Design review of a minibinder against the phosphatase NudJ

The target is NudJ, a Nudix-family phosphatase from Gammaproteobacteria. The binding site centres on a loop flanked by strands, and the binder is a helical miniprotein of 86 residues.

Target sequence: MTVRSDVWKPNSTVATIVVKEDRYLLVEEWSQGQLVYNQPAGHLEKDESLIEAAIRETREETGWTVRITALLGLYINKASEEVTYHRHAFIAEPLSYDPFQPLDEGIEQAVWLTWEEIQAQPERMRSEAVLLCIEDYRAGRSFPLEFITDLSHPETRR

Starting binder sequence: SREEQREFIEDLEDHFRDFMDRYGDDLDPEDQREAREMFEEAIRRLRARYAAGEDFNDVNRRALRQLRKMARRFLRRRARRRRRRR

Predicted structure:
């Protein structure tokens, strides 16, 4: 029976805006034969909270352990006819770095770039969401984490 | 401060131990010994630079860069050996 195969669903994803000393943590990753920059980002996994996913993806892609301090926003991006992302972007502070963490396949490295360095390379950004998230952060956008109520993870409720 | 220097080194030692516990068995004994020697040398350099009064943040960044390169090198060796066993 193929009825269930036609149920369209969005992709629930997370991203982190990690800031230290006026620098932003980005991943340099391979996409279509080119190296591009993105925030640490990825899909929500089963039985995981959005905050847990944000911490996990940042660790897996950069080696940085972070604390999530605020919600930046929800960014909806239609990437193709069949694919739409619901990107939950969080503001985070770096806590520690494990230089021995194996990085996910496709990640070349993690780098800290200034806003000036990022603005000089707009075509190297994986999508318009990468710059927009940083612009919104710099404009002062921030929401308390209590904006998100996760009934399935009561330890994260406020 | 000396407390911050000690804490940073202890954190690196913990991470290296976890790395060797998780991935070290996939390296042959010579690679395991080389990894430990390179880590110990990095720590000795770090302590020497602290003692010389170099800037704490700059010294730490250099150490992390060195250790990251080392870790990638051994992870690549591990991947090649696992492929050859097939």
């Amino acid at each position: 029976m193929t009825v269930r195969s036609d149920v369209w669903k969005p992709n629930s994803t997370v991203a982190t805006i990690v800031v230290k000393e006026d620098r932003y943590l980005l991943v340099e990753e391979w996409s279509q034969g080119q190296l591009v920059y993105n925030q640490p980002a990825g899909h929500l996994e089963k039985d995981e909270s959005l905050i847990e996913a944000a911490i996990r993806e940042t660790r897996e892609e950069t080696g940085w352990t972070v604390r999530i301090t605020a919600l930046l926003g929800l960014y909806i991006n239609k990437a193709s006819e069949e694919v739409t992302y619901h990107r939950h972007a969080f503001i985070a502070e770096p806590l520690s770095y494990d230089p021995f963490q194996p990085l996910d396949e496709g990640i070349e490295q993690a780098v800290w770039l200034t806003w000036e360095e990022i603005q000089a390379q707009p075509e190297r950004m994986r999508s318009e969401a990468v710059l927009l998230c940083i612009e919104d952060y710099r404009a002062g956008r921030s929401f308390p984490l209590e904006f998100i109520t996760d009934l399935s993870h009561p330890e994260t409720r406020r | 401060s000396r407390e911050e220097q000690r804490e940073f080194i202890e954190d690196l030692e913990d991470h290296f131990r976890d790395f060797m516990d998780r991935y070290g068995d996939d390296l042959d004994p010579e690679d395991q010994r080389e990894a430990r020697e390179m880590f110990e040398e990095a720590i000795r350099r770090l302590r020497a630079r602290y003692a010389a009064g170099e800037d704490f943040n700059d010294v730490n960044r250099r150490a992390l860069r060195q250790l990251r390169k080392m870790a990638r090198r051994f992870l690549r060796r591990r991947a090649r050996r696992r492929r050859r066993r097939r």

In the starting complex, target F100 is surrounded by binder H15, F16 and F19 from helix 1, F39 from helix 2, and L67, M70 and A71 from helix 3. Target P99 and P102 offer further nonpolar surface on either side, while binder R68 and R72 supply polar contacts. All structures here are computed, and every effect on binding is a judgement drawn from the modelled interface rather than a measurement.

1. D11R/L67V/A71L is predicted to bind much more weakly than the starting design, which is kept. Binder D11 only grazes the target, but L67 lies against target P99 and F100, and A71 against F100. The candidate cannot be placed reliably, so its contacts are unknown. Shrinking one side chain and enlarging another may misshape the pocket around the target's ring.

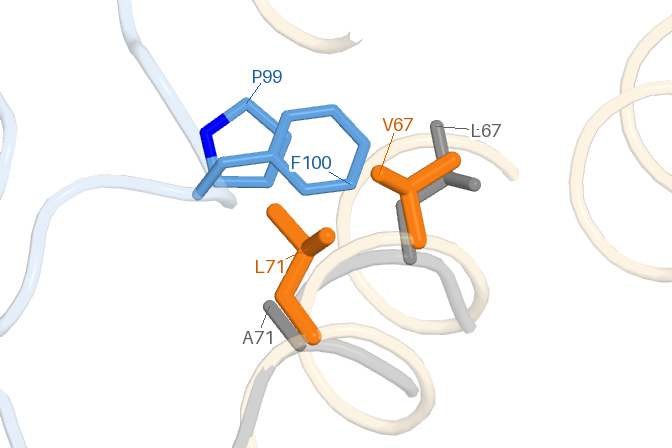
Binder changes L67V and A71L laid onto the earlier pose, with old side chains gray, new ones orange, and target P99 and F100 blue. Here and below, any dashes link polar atoms that lie close in one sampled model; the text counts only contacts that most of the models share.

2. H15Q/K69R/R72Q is predicted to bind more tightly and becomes the best design so far. On helix 1, Q15 keeps the histidine's contacts with target D98 and F100 and adds a hydrogen bond to the backbone of target Y97. Binder position 69 has no stable contact before or after, and Q72 gives up a salt bridge and backbone hydrogen bond with target E108. The flexible amide at 15 plausibly outweighs that loss, though its effect is not isolated.

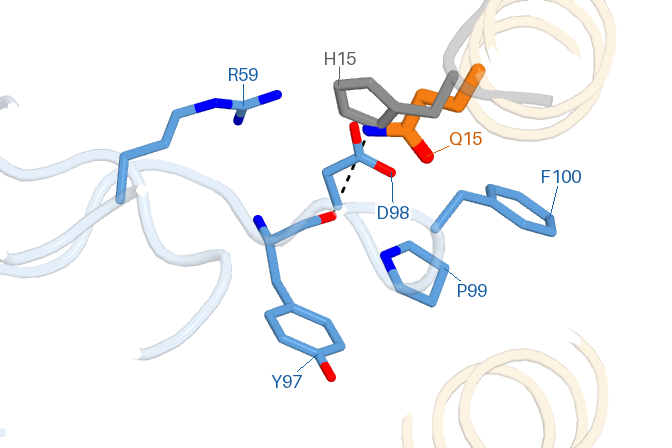
Binder H15Q beside target Y97, D98, P99 and F100.

3. With R65Q/R68S, predicted binding is tighter, and both helix 3 changes are carried forward. Binder R68 hydrogen bonds to the backbone of target P99 and Q101, whereas serine simply rests against P99. Binder Q72 now bonds to the backbone of target Q101 and L103, suggesting that removing the long arginine gives it access to the loop. Binder Q65 only brushes target Q109, and binder L12 eases away from target P99.

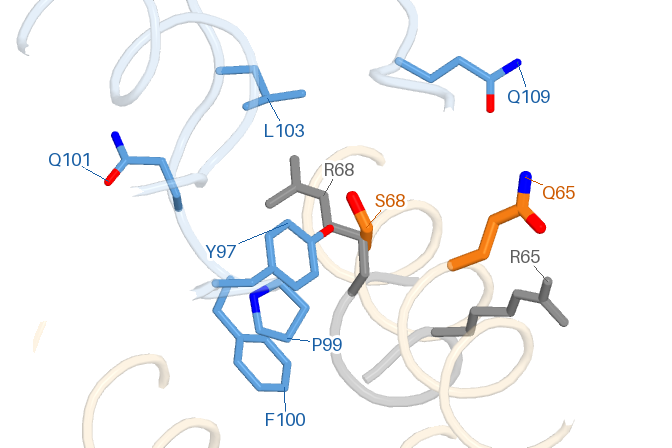
Binder R68S and R65Q with target P99, Q101, L103 and Q109.

4. L64I/S68W/L75Y is predicted to bind far more weakly than the best design so far. The original helix 3 residues follow the target loop, with L64 on Y97 and P99, S68 on P99 and L75 on P102. No dependable complex emerges for the candidate. Tryptophan may be too bulky so close to target P99, although either accompanying change could contribute.

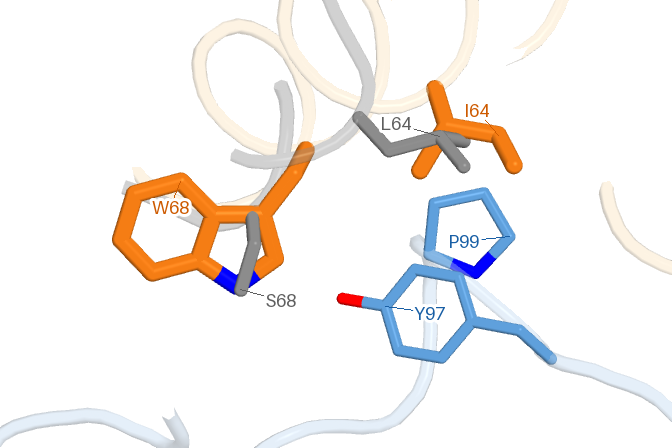
Binder S68W and L64I near target Y97 and P99.

5. Much weaker binding is predicted for Q15E/F16W/Y23N, all on helix 1. Glutamate cannot donate the hydrogen bond that binder Q15 makes to the backbone of target Y97, and it puts a negative charge beside target D98. Binder W16 still meets target F100, but the short N23 no longer reaches target P102. Binder M70 also loses target F100, and binder R76 loses a salt bridge to target E108.

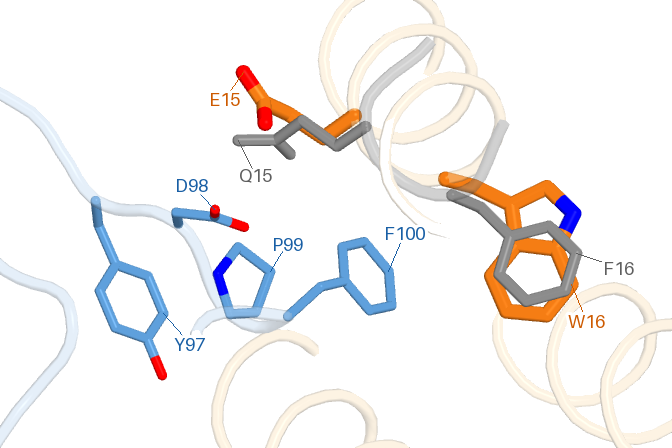
Binder Q15E and F16W with target Y97, D98, P99 and F100.

6. The L12F/L75K candidate is expected to bind much more weakly and is set aside. Binder L12 sits at the fringe of target P99 and F100, while L75 covers target P102. The new arrangement is too uncertain to read, but a charged lysine is probably a poorer partner than leucine for the nonpolar proline ring.

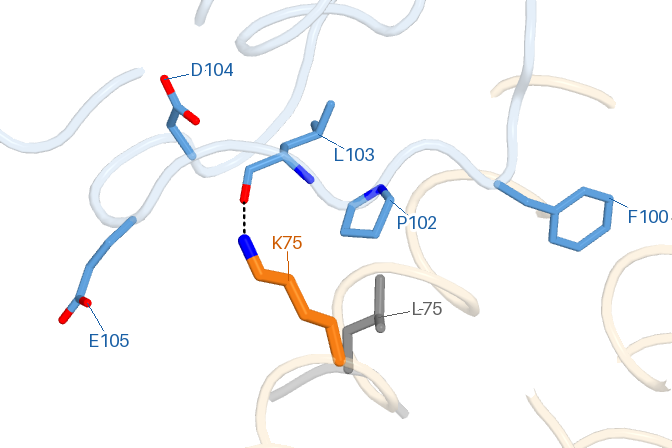
Binder L75K near target P102, L103, D104 and E105.

7. L67K/Q72K also gives far weaker predicted binding. It replaces a leucine that touches target F100 and a glutamine that bonds to the backbone of target Q101 and L103, and the binder finds no convincing placement. Likely costs are a charge in the nonpolar pocket and the loss of an amide that can both donate and accept hydrogen bonds.

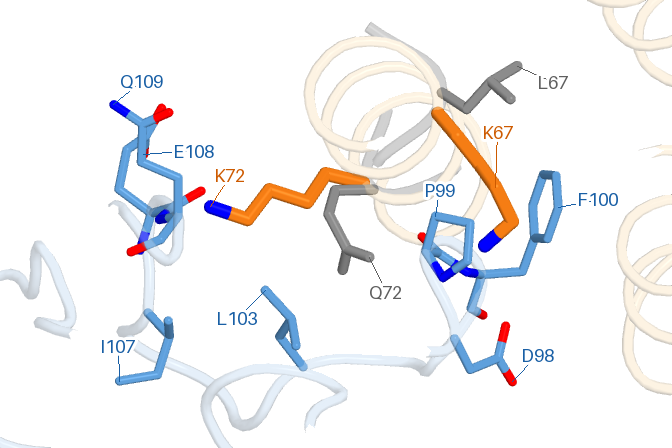
Binder Q72K and L67K laid onto the earlier pose, with target P99, F100, L103 and E108.

8. F8H/R44A/L64E is predicted to bind much more tightly, and all three changes enter the best design so far. Binder positions 8 and 44 make no lasting target contact in either form. On helix 3, E64 keeps the leucine's contact with target Y97 but leaves target P99, which binder L12 now regains. Glutamate may suit a partly exposed rim, with its carbon stem against the ring and its charge in water. These modest shifts do not explain so large a gain.

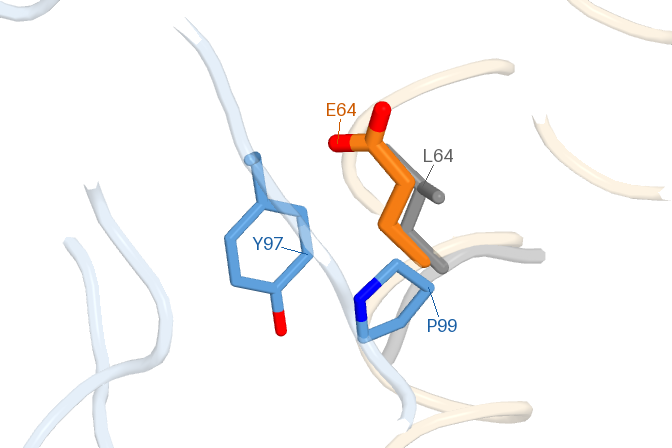
Binder L64E beside target Y97 and P99.

9. For F16W/R61E/R69T, the prediction is much weaker binding. Binder R61 lies against target R23 and W112, despite sharing the charge of R23. Glutamate trades that packing for salt bridges to target K20 and R23, but also approaches the acidic target E21. Binder T69 loses the arginine's hydrogen bond to target Q109, and binder N57 stops packing against E21, while W16 stays on target F100. The new salt bridges apparently do not cover the losses.

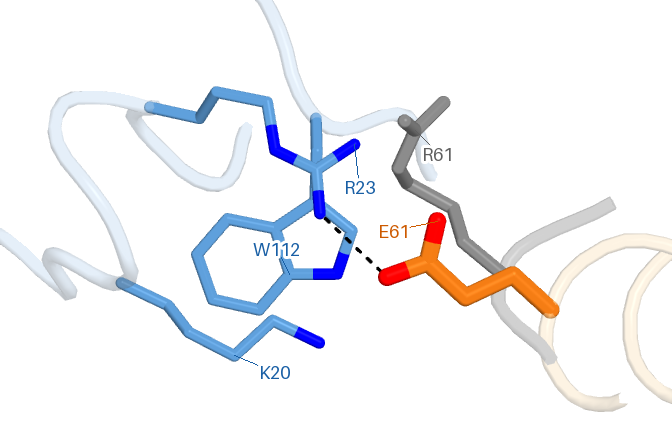
Binder R61E with target K20, R23 and W112.

10. E64A/M70R/R76K is predicted to bind far more weakly. Binder A64 still touches target Y97, but R70 loses the methionine's contact with target F100. Binder K76 keeps neither the salt bridge nor the backbone hydrogen bond that arginine makes with target E108. Positive charge alone seems insufficient there, perhaps because lysine has less reach and fewer donor groups.

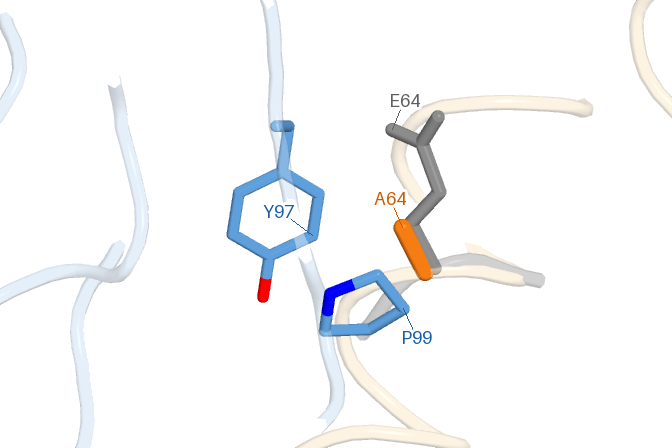
Binder E64A next to target Y97 and P99.

11. Predicted binding falls sharply with Q15N/S68A/Q72Y. Binder N15 remains against target D98 and F100 but, being one carbon shorter, misses the backbone of target Y97. Binder Y72 loses the bonds to target Q101 and L103, while A68 still meets target P99. Binder R61 and R69 lose contacts too. The result is consistent with both glutamines acting as anchors on the target backbone.

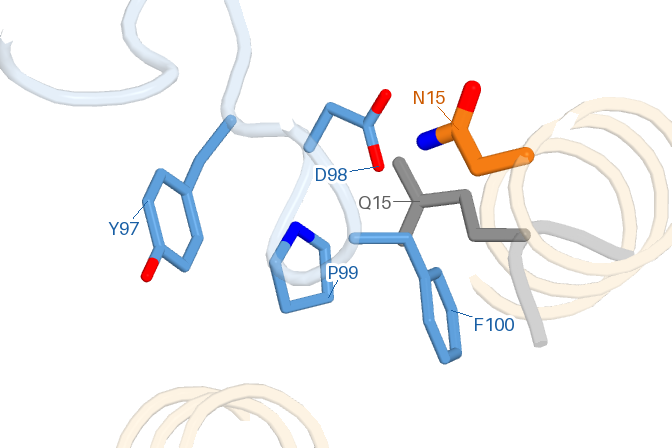
Binder Q15N beside target Y97, D98, P99 and F100.

12. Y23F/Q65V is predicted to bind more weakly and is not kept. Binder F23 sits on target P102 as the tyrosine does, and V65 loses only glancing contacts with target Q109, A110 and V111. The contacts offer little explanation, though both changes remove polar groups that may suit the edge of the interface.

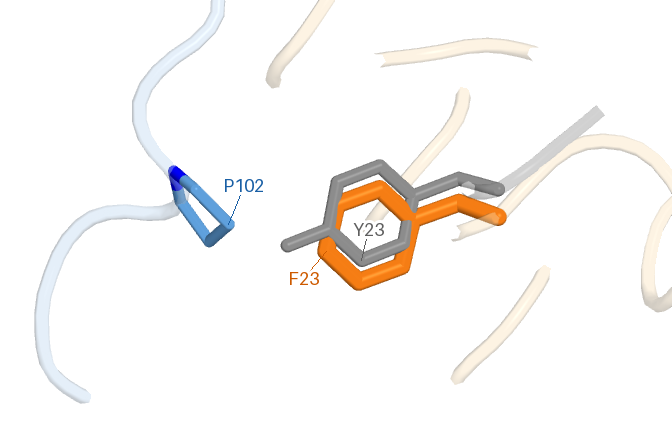
Binder Y23F with target P102.

13. F39Y/E64M/R69E binds much more weakly in the prediction. Binder Y39 keeps contact with target F100 but brings a hydroxyl to a largely nonpolar pocket. Binder M64 reaches target P99 as well as Y97, whereas E69 loses the hydrogen bond to target Q109 and N57 separates from target E21. Extra nonpolar contact at 64 does not appear to compensate.

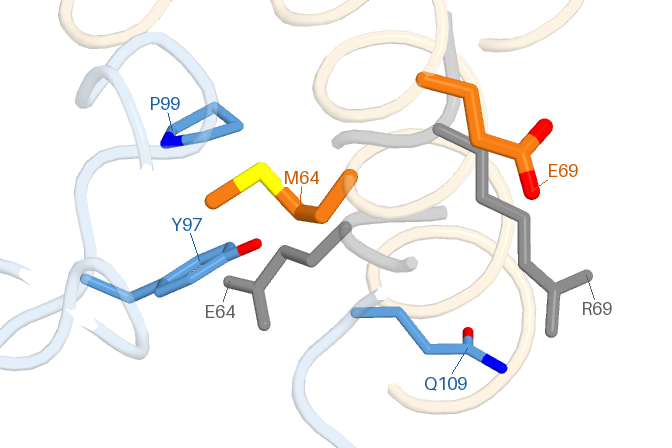
Binder E64M and R69E with target Y97, P99 and Q109.

14. The D25K/R61E/E64L candidate is expected to bind far more weakly. Binder position 25 stays out of steady contact, E61 exchanges the arginine's packing for a salt bridge with target R23, and L64 recovers target P99. Binder S68 gains a hydrogen bond to target Y97, but binder L12, Q15 and N57 lose interactions with target P99, D98 and E21, respectively. Positions 12 and 64 may compete for the proline, and charge matching at 61 again comes with no net benefit.

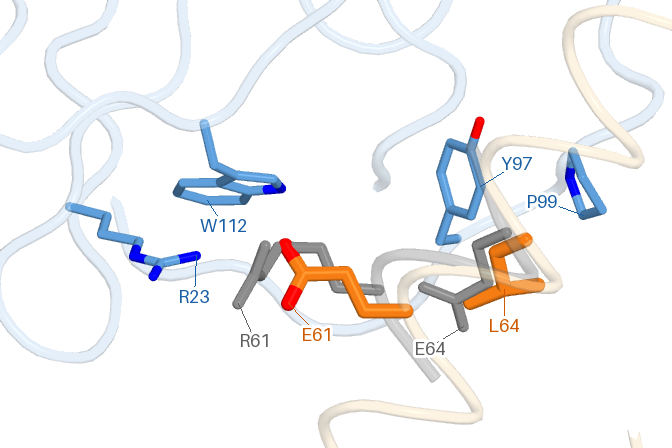
Binder R61E and E64L among target R23, Y97, P99 and W112.

15. Weaker binding is predicted for F16W/L67F/L75G. Both enlarged binder residues keep their contacts around target F100, but glycine leaves target P102 almost uncovered and may loosen helix 3. The binder shifts, bringing E64 onto target P99 and forming a backbone hydrogen bond between S68 and that proline, while binder N57 leaves target E21. The pocket may accommodate the larger rings only by moving.

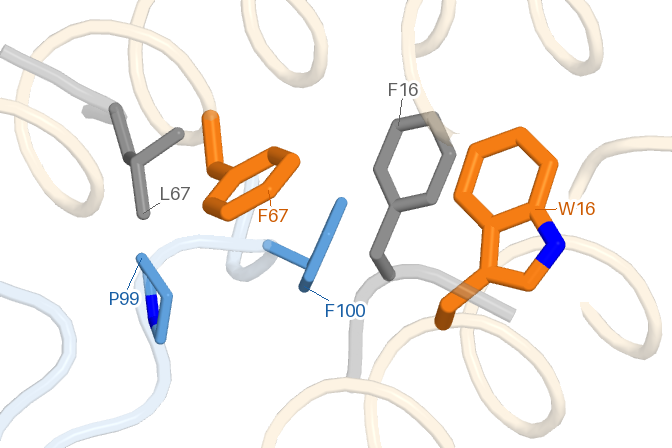
Binder L67F and F16W around target P99 and F100.

16. F39L/L67I/S68D is predicted to bind much more weakly. Binder F39 and L67 line the pocket for target F100, and L67 and S68 touch target P99. With no trustworthy geometry for the candidate, the cause is uncertain. Reshaping the pocket could spoil the fit, as could placing a carboxylate against the proline.

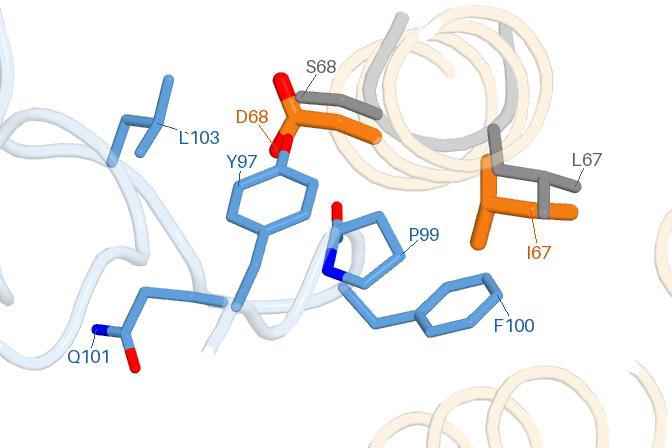
Binder L67I and S68D laid onto the earlier pose, with target Y97, P99, F100 and Q101.

17. With F19I/S68L/R76K, expected binding is far weaker. The changes remove an aromatic neighbour of target F100, add bulk beside target P99 and replace the arginine that holds target E108. The modelled complex is too doubtful to show new contacts, and any of the three could be responsible.

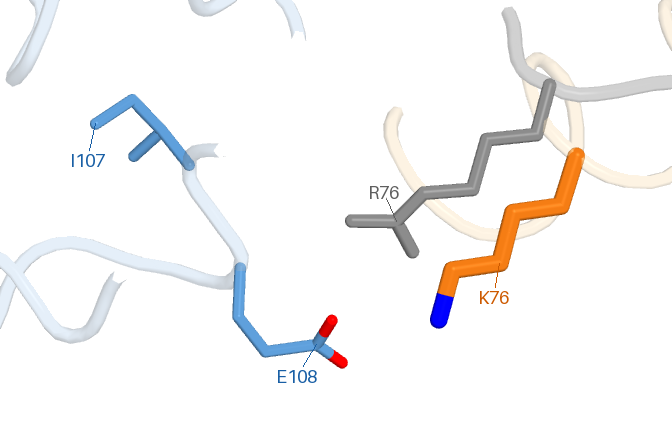
Binder R76K laid onto the earlier pose, with target I107 and E108.

18. L12W/R69Y is predicted to bind much more weakly, leaving the best design so far unchanged. Binder W12 touches target P99 as leucine does, but Y69 loses the hydrogen bond to target Q109. The same bond disappears in candidates 9 and 13, which suggests that it matters, although the bulk of tryptophan may also count here.

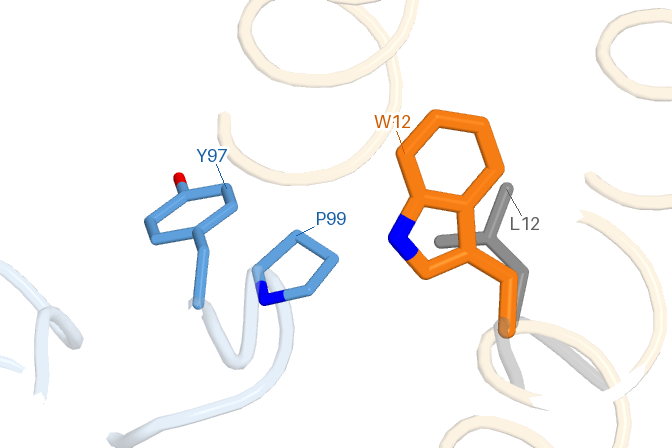
Binder L12W near target Y97 and P99.

The best design overall is candidate 8, which carries F8H/H15Q/R44A/L64E/R65Q/R68S/K69R/R72Q. It is predicted to bind much more tightly than the start, and its interface is modelled with confidence.

Final binder sequence: SREEQREHIEDLEDQFRDFMDRYGDDLDPEDQREAREMFEEAIARLRARYAAGEDFNDVNRRAEQQLSRMAQRFLRRRARRRRRRR

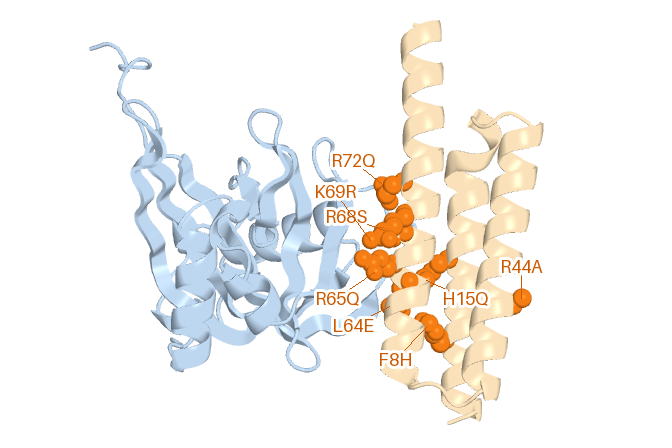
The final complex, with the target pale blue, the binder pale orange and side chains that differ from the start as orange spheres.

Because every candidate combines changes, preferences at single positions remain inferences. The predictions favor a close-fitting nonpolar pocket for target F100, built from binder F16, F19, F39, L67, M70 and A71. Beside it, binder L12 and a small S68 meet target P99, while Y23 and L75 cover target P102. Glutamines at binder positions 15 and 72 have the length and chemistry to bond to the target backbone at Y97, Q101 and L103.

Around that core, the predictions favor polar binder side chains: N57 at target E21, R61 against target R23 and W112, E64 on target Y97, R69 at target Q109 and R76 at target E108. They argue against resizing or charging the pocket residues, placing bulky or acidic side chains at binder position 68, uncovering target P102, and giving up existing packing or hydrogen bonds for a new salt bridge.